# Nanobody edits against glycinamide ribonucleotide synthetase

The target is glycinamide ribonucleotide synthetase from Candidatus Portnoybacteria, possibly a single domain of it.

Target sequence: MALEGKLDIAQIEWDERPALSVVMASDGYPGSYIKGFPISGINDAEKIGAFIFHAGTKKDEKGNTITDGGRVLGITALGNYLKEAREIAYTAVKKISWKGCFHRTDIGLEE

Starting nanobody, numbered sequentially along the chain: EVQLVESGGGVVQPGGSLRLSCVASRIISSYSILAWYRQTPGNQRDWLATIGSSRSTFYADSVKGRFTVSRDNAKNTVYLQMNSLRPEDTALYYCRDFNGDYWGQGTLVTVSS

Here is the predicted structure of the unmutated complex.
């Protein structure tokens, strides 16, 4: 029967799809760096299907999201294949910017 | 250097259905991430749906369950199937390629009696 070999199929079936995570950091981290740069593109990045995890961010007095740490954002994407997860994550990363934004750029073969 | 052309817009009664098409001028890479947006006069473009290169899909809450995005890579085409249309769905509908940040010119959908 379909229930054998499955652990509560409807209740505990975790998402087993490949995932990729990219950290976006302040220029100079882990050394000296400047805080307070306005971040753009978070809404675009979220709408591509990536999960945006805030680490070193805060709101300024106008409600804008600004940098407030060395590690600023974590971008995680899932896909049907690792390639898709990678493409979603890095496309989301490309929508996000602030002055001095840094991230690893291992986007595949040939780099 | 991808040109996107939307089509399939028109006038439809409330409760009706339309299928929009977005054709790219070049073969879309298997890595292309495509989305649909809409815009009413005087407002920013609202995101509706995204389809990944391996057909993972994501929807805005306002259209979830009514709209379905799909793709046919052999035809360089992305579709938006719109069901149970409402007057508030009246808008200019745009296709977007996230990889190169390209937009189409839009196709008009009018939902009225």
């Amino acid at each position: 029967m379909a229930l054998e070999g499955k652990l509560d199929i409807a209740q505990i079936e975790w998402d087993e799809r490949p995932a990729l995570s990219v950290v976006m950091a302040s220029d100079g981290y882990p050394g000296s760096y400047i805080k307070g740069f306005p971040i753009s593109g978070i809404n675009d990045a979220e709408k591509i299907g990536a999960f945006i995890f805030h680490a070193g961010t805060k709101k300024d007095e106008k409600g804008n999201t600004i940098t407030d740490g060395g590690r600023v954002l974590g971008i995680t994407a899932l896909g049907n294949y690792l390639k898709e997860a990678r493409e979603i994550a890095y496309t989301a990363v490309k929508k996000i910017s602030w002055k001095g934004c840094f991230h690893r750029t291992d986007i595949g073969l040939e780099e | 250097e991808v040109q996107l052309v939307e089509s399939g817009g028109g006038v439809v009664q409330p409760g009706g259905s339309l299928r929009l098409s977005c054709v790219a001028s070049r073969i879309i890479s298997s890595y292309s991430i495509l989305a649909w947006y809409r815009q009413t006069p005087g407002n920013q473009r609202d995101w509706l749906a995204t389809i990944g290169s391996s057909r993972s899909t994501f929807y805005a809450d306002s259209v979830k369950g009514r709209f379905t995005v799909s793709r046919d890579n052999a035809k360089n085409t992305v579709y938006l199937q719109m069901n149970s249309l409402r007057p508030e769905d009246t808008a200019l509908y745009y296709c977007r390629d996230f990889n190169g940040d390209y937009w189409g010119q839009g196709t008009l959908v009018t939902v009225s009696s």

All structures here are computed, and so is every verdict on whether an edit helps, harms or spares binding; nothing is measured.

Step 1. The edit is I33->A in CDR1 of the starting design, our initial reference. The isoleucine rests against I48, E87, I88 and T91, all on target helices. The variant scores far below the reference and cannot be placed on the target with confidence. Alanine's methyl group probably falls short of the largely nonpolar patch that the branched side chain covers, so I33 stays.

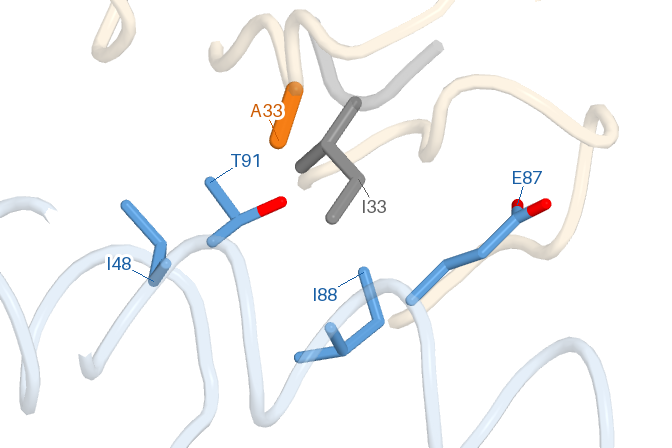
I33->A beside target I48, E87, I88 and T91, with the old side chain gray, the new one orange and target residues blue. Dashes in these pictures mark polar contacts in a single prediction; the text counts only contacts that most of the models share.

Step 2. In CDR2, S56->R replaces a serine that hydrogen bonds to target E84. This scores above the reference and takes its place. The pose shifts: binder Y31 now meets E84, and binder S53 lies against E84 and I88, while hydrogen bonds from binder W47, S53 and S54 to target K47, E84 and N80, respectively, are lost. The arginine itself sits near the like charge of target R17, which does not explain a gain. The benefit may come from the resettled pose.

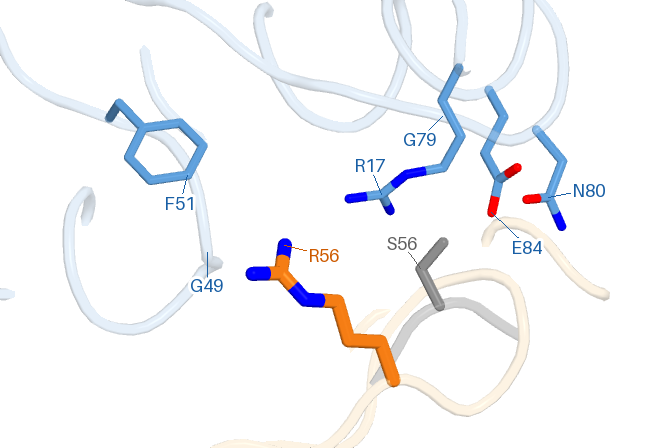
S56->R with target R17, G49, F51, G79, N80 and E84.

Step 3. F98->L changes a CDR3 residue that lies against target K47 and I48 and also contacts K95, to which its backbone hydrogen bonds. The result falls far below the reference, with no dependable binding mode predicted. Leucine is hydrophobic too, so the loss suggests that the breadth and flat shape of the ring matter here. F98 is kept.

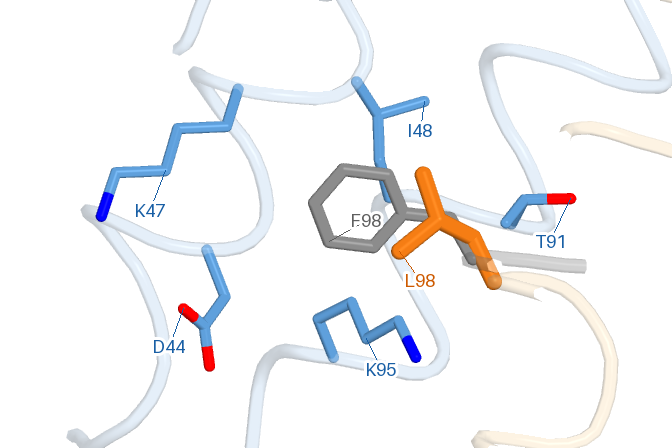
F98->L with target D44, K47, I48, T91 and K95.

Step 4. Next door in CDR3, N99->I removes an amide that hydrogen bonds to target E87. The design scores far below the reference, and its placement is uncertain. Isoleucine has no side-chain donor to offer the carboxylate, and its branching close to the backbone may also disturb the loop. The asparagine remains.

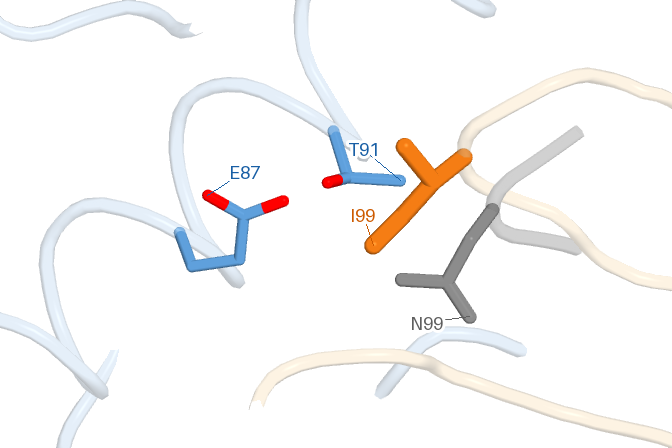
N99->I with target E87 and T91.

Step 5. D101->G takes the side chain off a CDR3 aspartate that forms a salt bridge with target K95. Without it the nanobody scores far below the reference and has no reliable position on the target. The missing negative charge is the likely cause, though glycine could also loosen the loop. The edit is dropped.

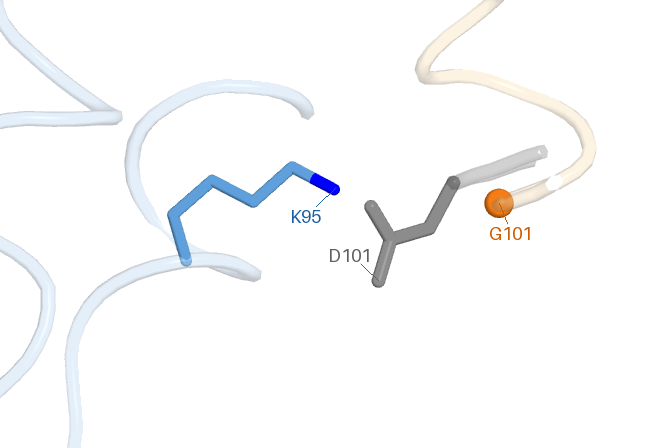
D101->G, laid onto the reference pose, with target K95.

Step 6. G52->Y puts a large ring at a CDR2 position that makes no consistent contact with the target. It scores far above the reference, and the design carrying both Y52 and R56 becomes the new one. The tyrosine hydrogen bonds to the backbone of target I48 and leans on I88. Around it, binder R56 gains a salt bridge to E84 and binder F58 reaches K47 and I48, while S53 gives up its packing against E84 and I88, and S54 a hydrogen bond to N80. The ring probably fills empty space beside the two isoleucines, with a polar tip suited to the exposed backbone.

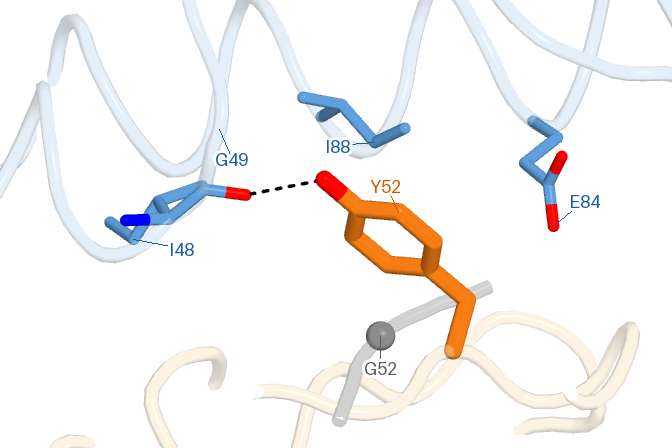
G52->Y with target I48, G49, E84 and I88.

Step 7. D101->M swaps the CDR3 aspartate, still paired with target K95, for a long neutral side chain. The variant lands far below the reference, without a trustworthy pose. Since methionine fares as glycine did, simply occupying the space seems no substitute for a carboxylate. D101 is retained.

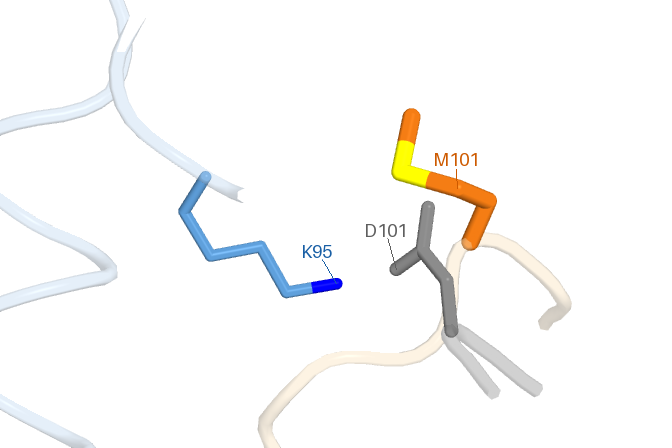
D101->M, laid onto the reference pose, with target K95.

Step 8. The edit F58->S is in CDR2, where the phenylalanine covers target K47, I48 and G49 as a helix runs into a loop. It scores far below the reference. The serine makes no lasting contact, and binder I33 also loses touch with I48. The ring, which stays, probably both buries this stretch and steadies the neighboring packing.

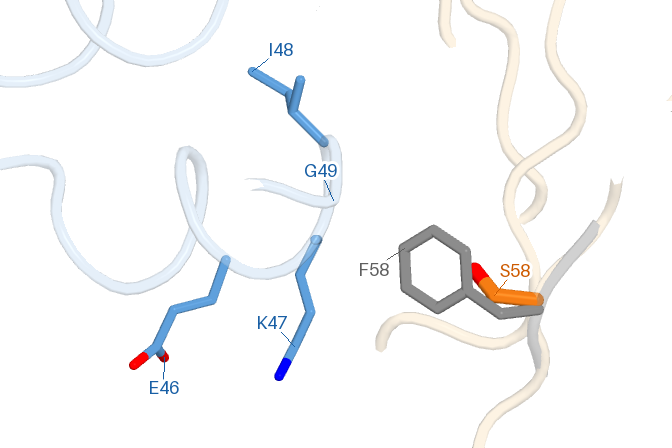
F58->S with target E46, K47, I48 and G49.

Step 9. S53->E alters a CDR2 serine that now only grazes target E84. The score is about level with the reference, which stands. The glutamate finds no regular partner, and binder Y31 picks up a contact with target Y81. An acid near E84 might be expected to cost something, but this one can presumably turn toward solvent.

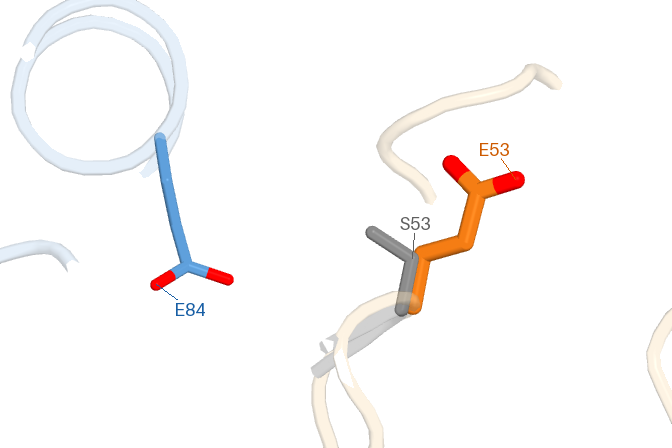
S53->E with target E84.

Step 10. D101->Y offers target K95 an aromatic ring and a hydroxyl in place of its CDR3 salt bridge partner. This scores far below the reference, and the prediction settles on no convincing complex. Tiny, flexible and aromatic replacements all give the same outcome, which points to the one thing they all lack, the negative charge. The aspartate stays.

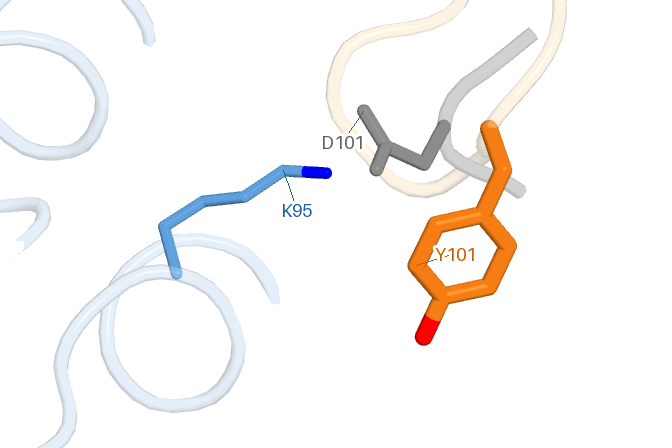
D101->Y, laid onto the reference pose, with target K95.

Step 11. F98->L is now tried in the design that carries Y52, where the CDR3 ring lies against target K47 and I48 and the backbone bonds to K95. Again the variant scores far below the reference. This time there is a pose to inspect: leucine keeps I48 and the backbone bond but misses K47, and binder I33 comes away from I48. That supports keeping F98, whose ring appears to span more of this surface than leucine can.

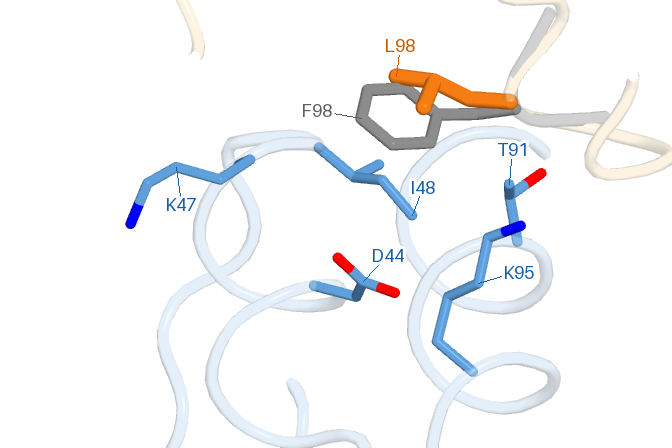
F98->L in the Y52 background, with target D44, K47, I48, T91 and K95.

Step 12. R56->L replaces a CDR2 arginine that forms a salt bridge with target E84, hydrogen bonds to the backbone of L78 and rests on N80, close to the positive R17. The leucine design comes in far below the reference and is set aside. L56 only brushes L78. Binder Y52 gains packing against I48, but I33 loses I88, and F58 loses K47 and I48. Leucine seems to engage this edge of the site too little to hold the other contacts in place.

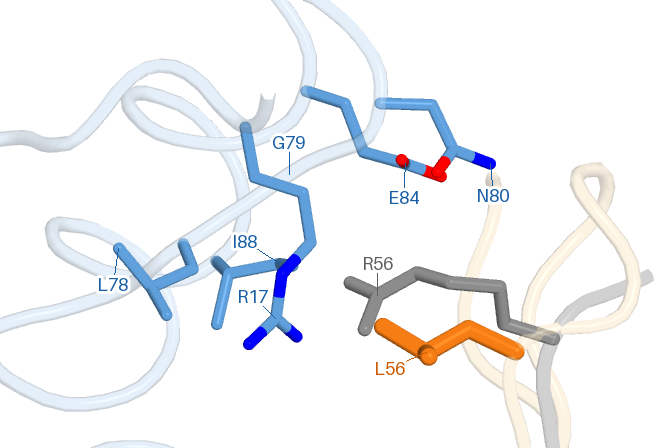
R56->L with target R17, L78, G79, N80, E84 and I88.

Step 13. R56->F puts a ring at the same position, giving up the arginine's contacts with target E84, L78 and N80 and its proximity to R17. It scores roughly even with the reference, so R56 is kept. The phenylalanine lies against R17, the strand residue L78 and the loop residue G79. Binder Y52 moves its hydrogen bond from the backbone of I48 to that of L78, T50 gains I48 and F98 gains D44, while S54 loses its bond to E84 and F58 loses K47. The salt bridge is therefore dispensable in the model. Arginine and phenylalanine both end in a broad, flat group, which may engage this edge in a way leucine cannot.

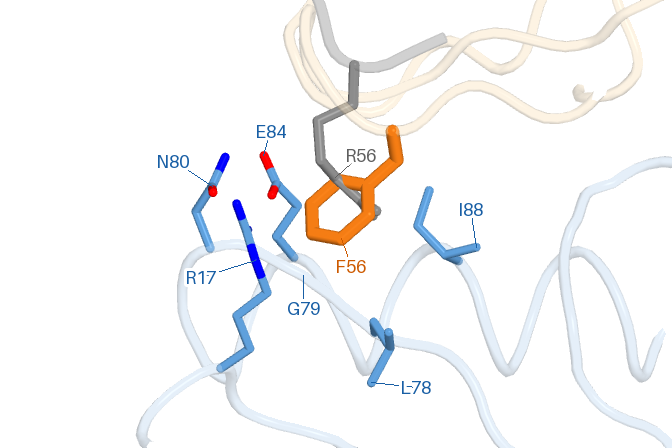
R56->F with target R17, L78, G79, N80, E84 and I88.

Step 14. At the base of CDR3, R96->Y replaces an arginine that pairs with target D44 but also sits near the like charge of K95. The edit scores below the reference and is not carried forward. Tyrosine hydrogen bonds to K95, yet that bond and the relief of repulsion apparently do not repay the lost salt bridge.

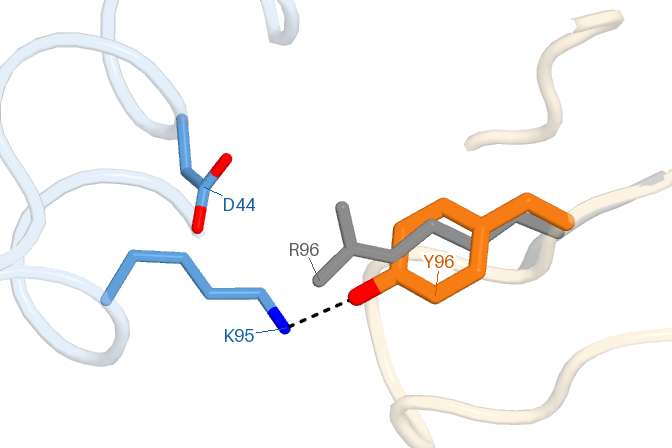
R96->Y with target D44 and K95.

Step 15. S54->R lengthens a CDR2 residue whose hydrogen bond goes to target E84. The design ends up far below the reference. The arginine lies against target Y81 and forms no salt bridge with E84. It is probably too long to bond where the serine does, so a nearby acid is not reason enough to add a positive charge. S54 remains.

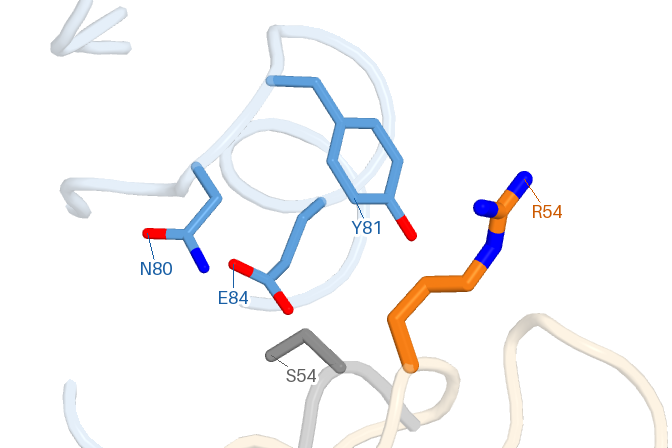
S54->R with target N80, Y81 and E84.

Step 16. In CDR1, Y31->S trims a ring that rests on target K83 and E87. The score is essentially unchanged, and the reference keeps its tyrosine. Serine still touches E87 but no longer reaches K83. Packing against that lysine, likely at the exposed rim of the site, seems to contribute little.

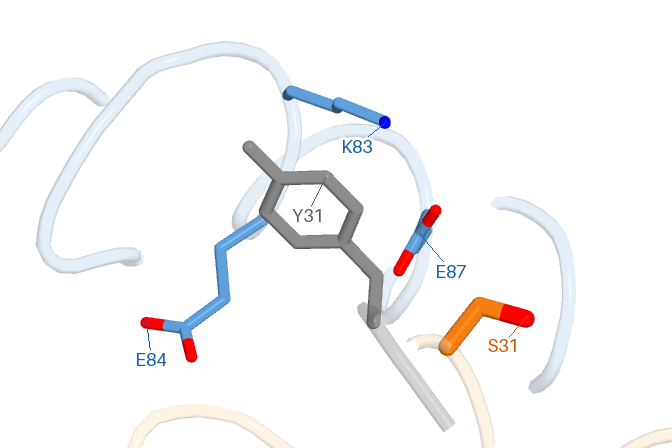
Y31->S with target K83, E84 and E87.

Step 17. T50->K changes a CDR2 threonine that hydrogen bonds to the backbone of target K47. This variant scores far below the reference, and its docking is too uncertain to interpret. A long side chain probably cannot fit where a short one meets the target's main chain, and its charge would come close to K47. The threonine is kept.

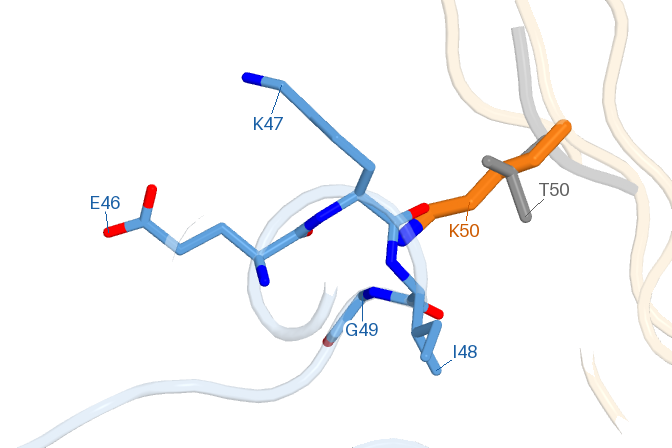
T50->K, laid onto the reference pose, with target E46, K47, I48 and G49.

Step 18. Y52->T shrinks the CDR2 residue that bonds to the backbone of target I48 and leans on I88. The score drops far below the reference. Threonine still touches I88, but hydrogen bonds to E84 instead of I48; binder R56 loses its salt bridge to E84, and F58 loses K47. As with the original glycine, the likely shortcoming is reach, so Y52 stays.

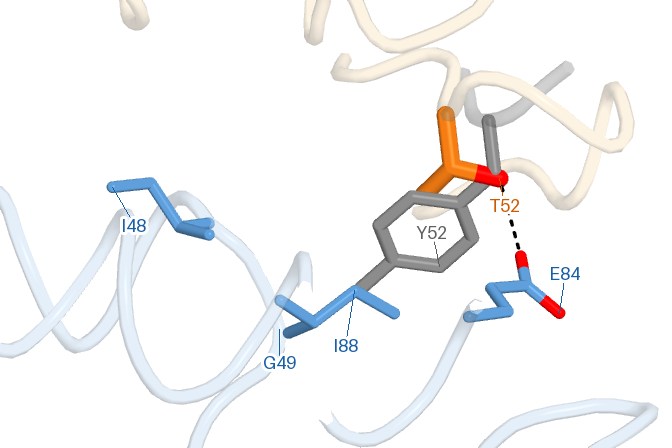
Y52->T with target I48, G49, E84 and I88.

Step 19. T50->Y keeps a hydroxyl at the CDR2 position that bonds to the backbone of target K47, but mounts it on a ring. It scores far below the reference and yields no credible pose. With neutral tyrosine faring like lysine, crowding is a better shared explanation than charge. The edit is discarded.

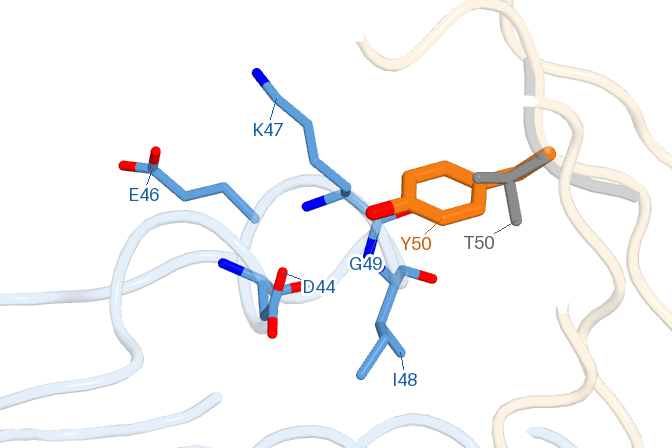
T50->Y, laid onto the reference pose, with target D44, E46, K47, I48 and G49.

The best design is the one from step 6, carrying S56->R and G52->Y. It scores far above the starting nanobody, and its predicted interface is moderately confident.

Final sequence: EVQLVESGGGVVQPGGSLRLSCVASRIISSYSILAWYRQTPGNQRDWLATIYSSRRTFYADSVKGRFTVSRDNAKNTVYLQMNSLRPEDTALYYCRDFNGDYWGQGTLVTVSS

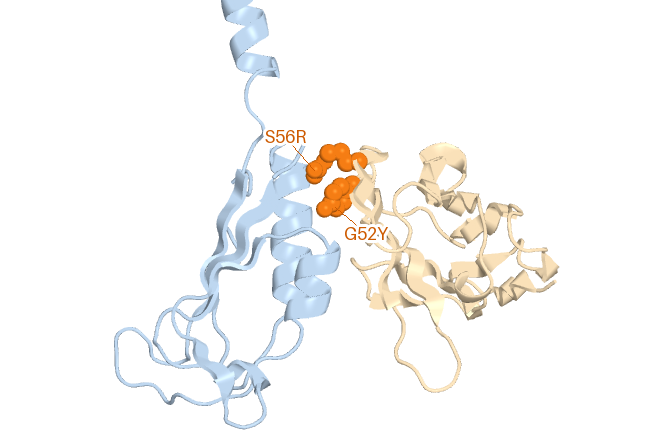
The whole final complex, with the target pale blue, the binder pale orange and the side chains that differ from the start as orange spheres.

The predictions favor a binder that covers the helical patch around target I48 and I88, together with the adjoining K47, G49 and T91. Binder I33, Y52, F58 and F98 carry this packing. Position 33 does best with a substantial hydrophobic side chain, 58 and 98 with aromatic rings, and 52 with a tyrosine that reaches both I88 and the backbone of I48. Every smaller residue tried at these four positions is heavily penalized.

Around that core, the predictions favor well-placed polar partners: an acid at binder 101 for target K95, arginine at 96 for D44, and short hydroxyl side chains at 50 and 54 for the K47 backbone and E84. N99 is also worth keeping, although its bond to E87 is not a steady feature of the final model. At 56, either arginine or phenylalanine suits the edge near target R17 and L78, while leucine does not. Positions 31 and 53 each tolerate the one substitution tried and look like the freest places to vary. The changes to avoid, on these predictions, are shrinking the core side chains, removing the charges at 96 and 101, and putting long or bulky residues at 50 or 54.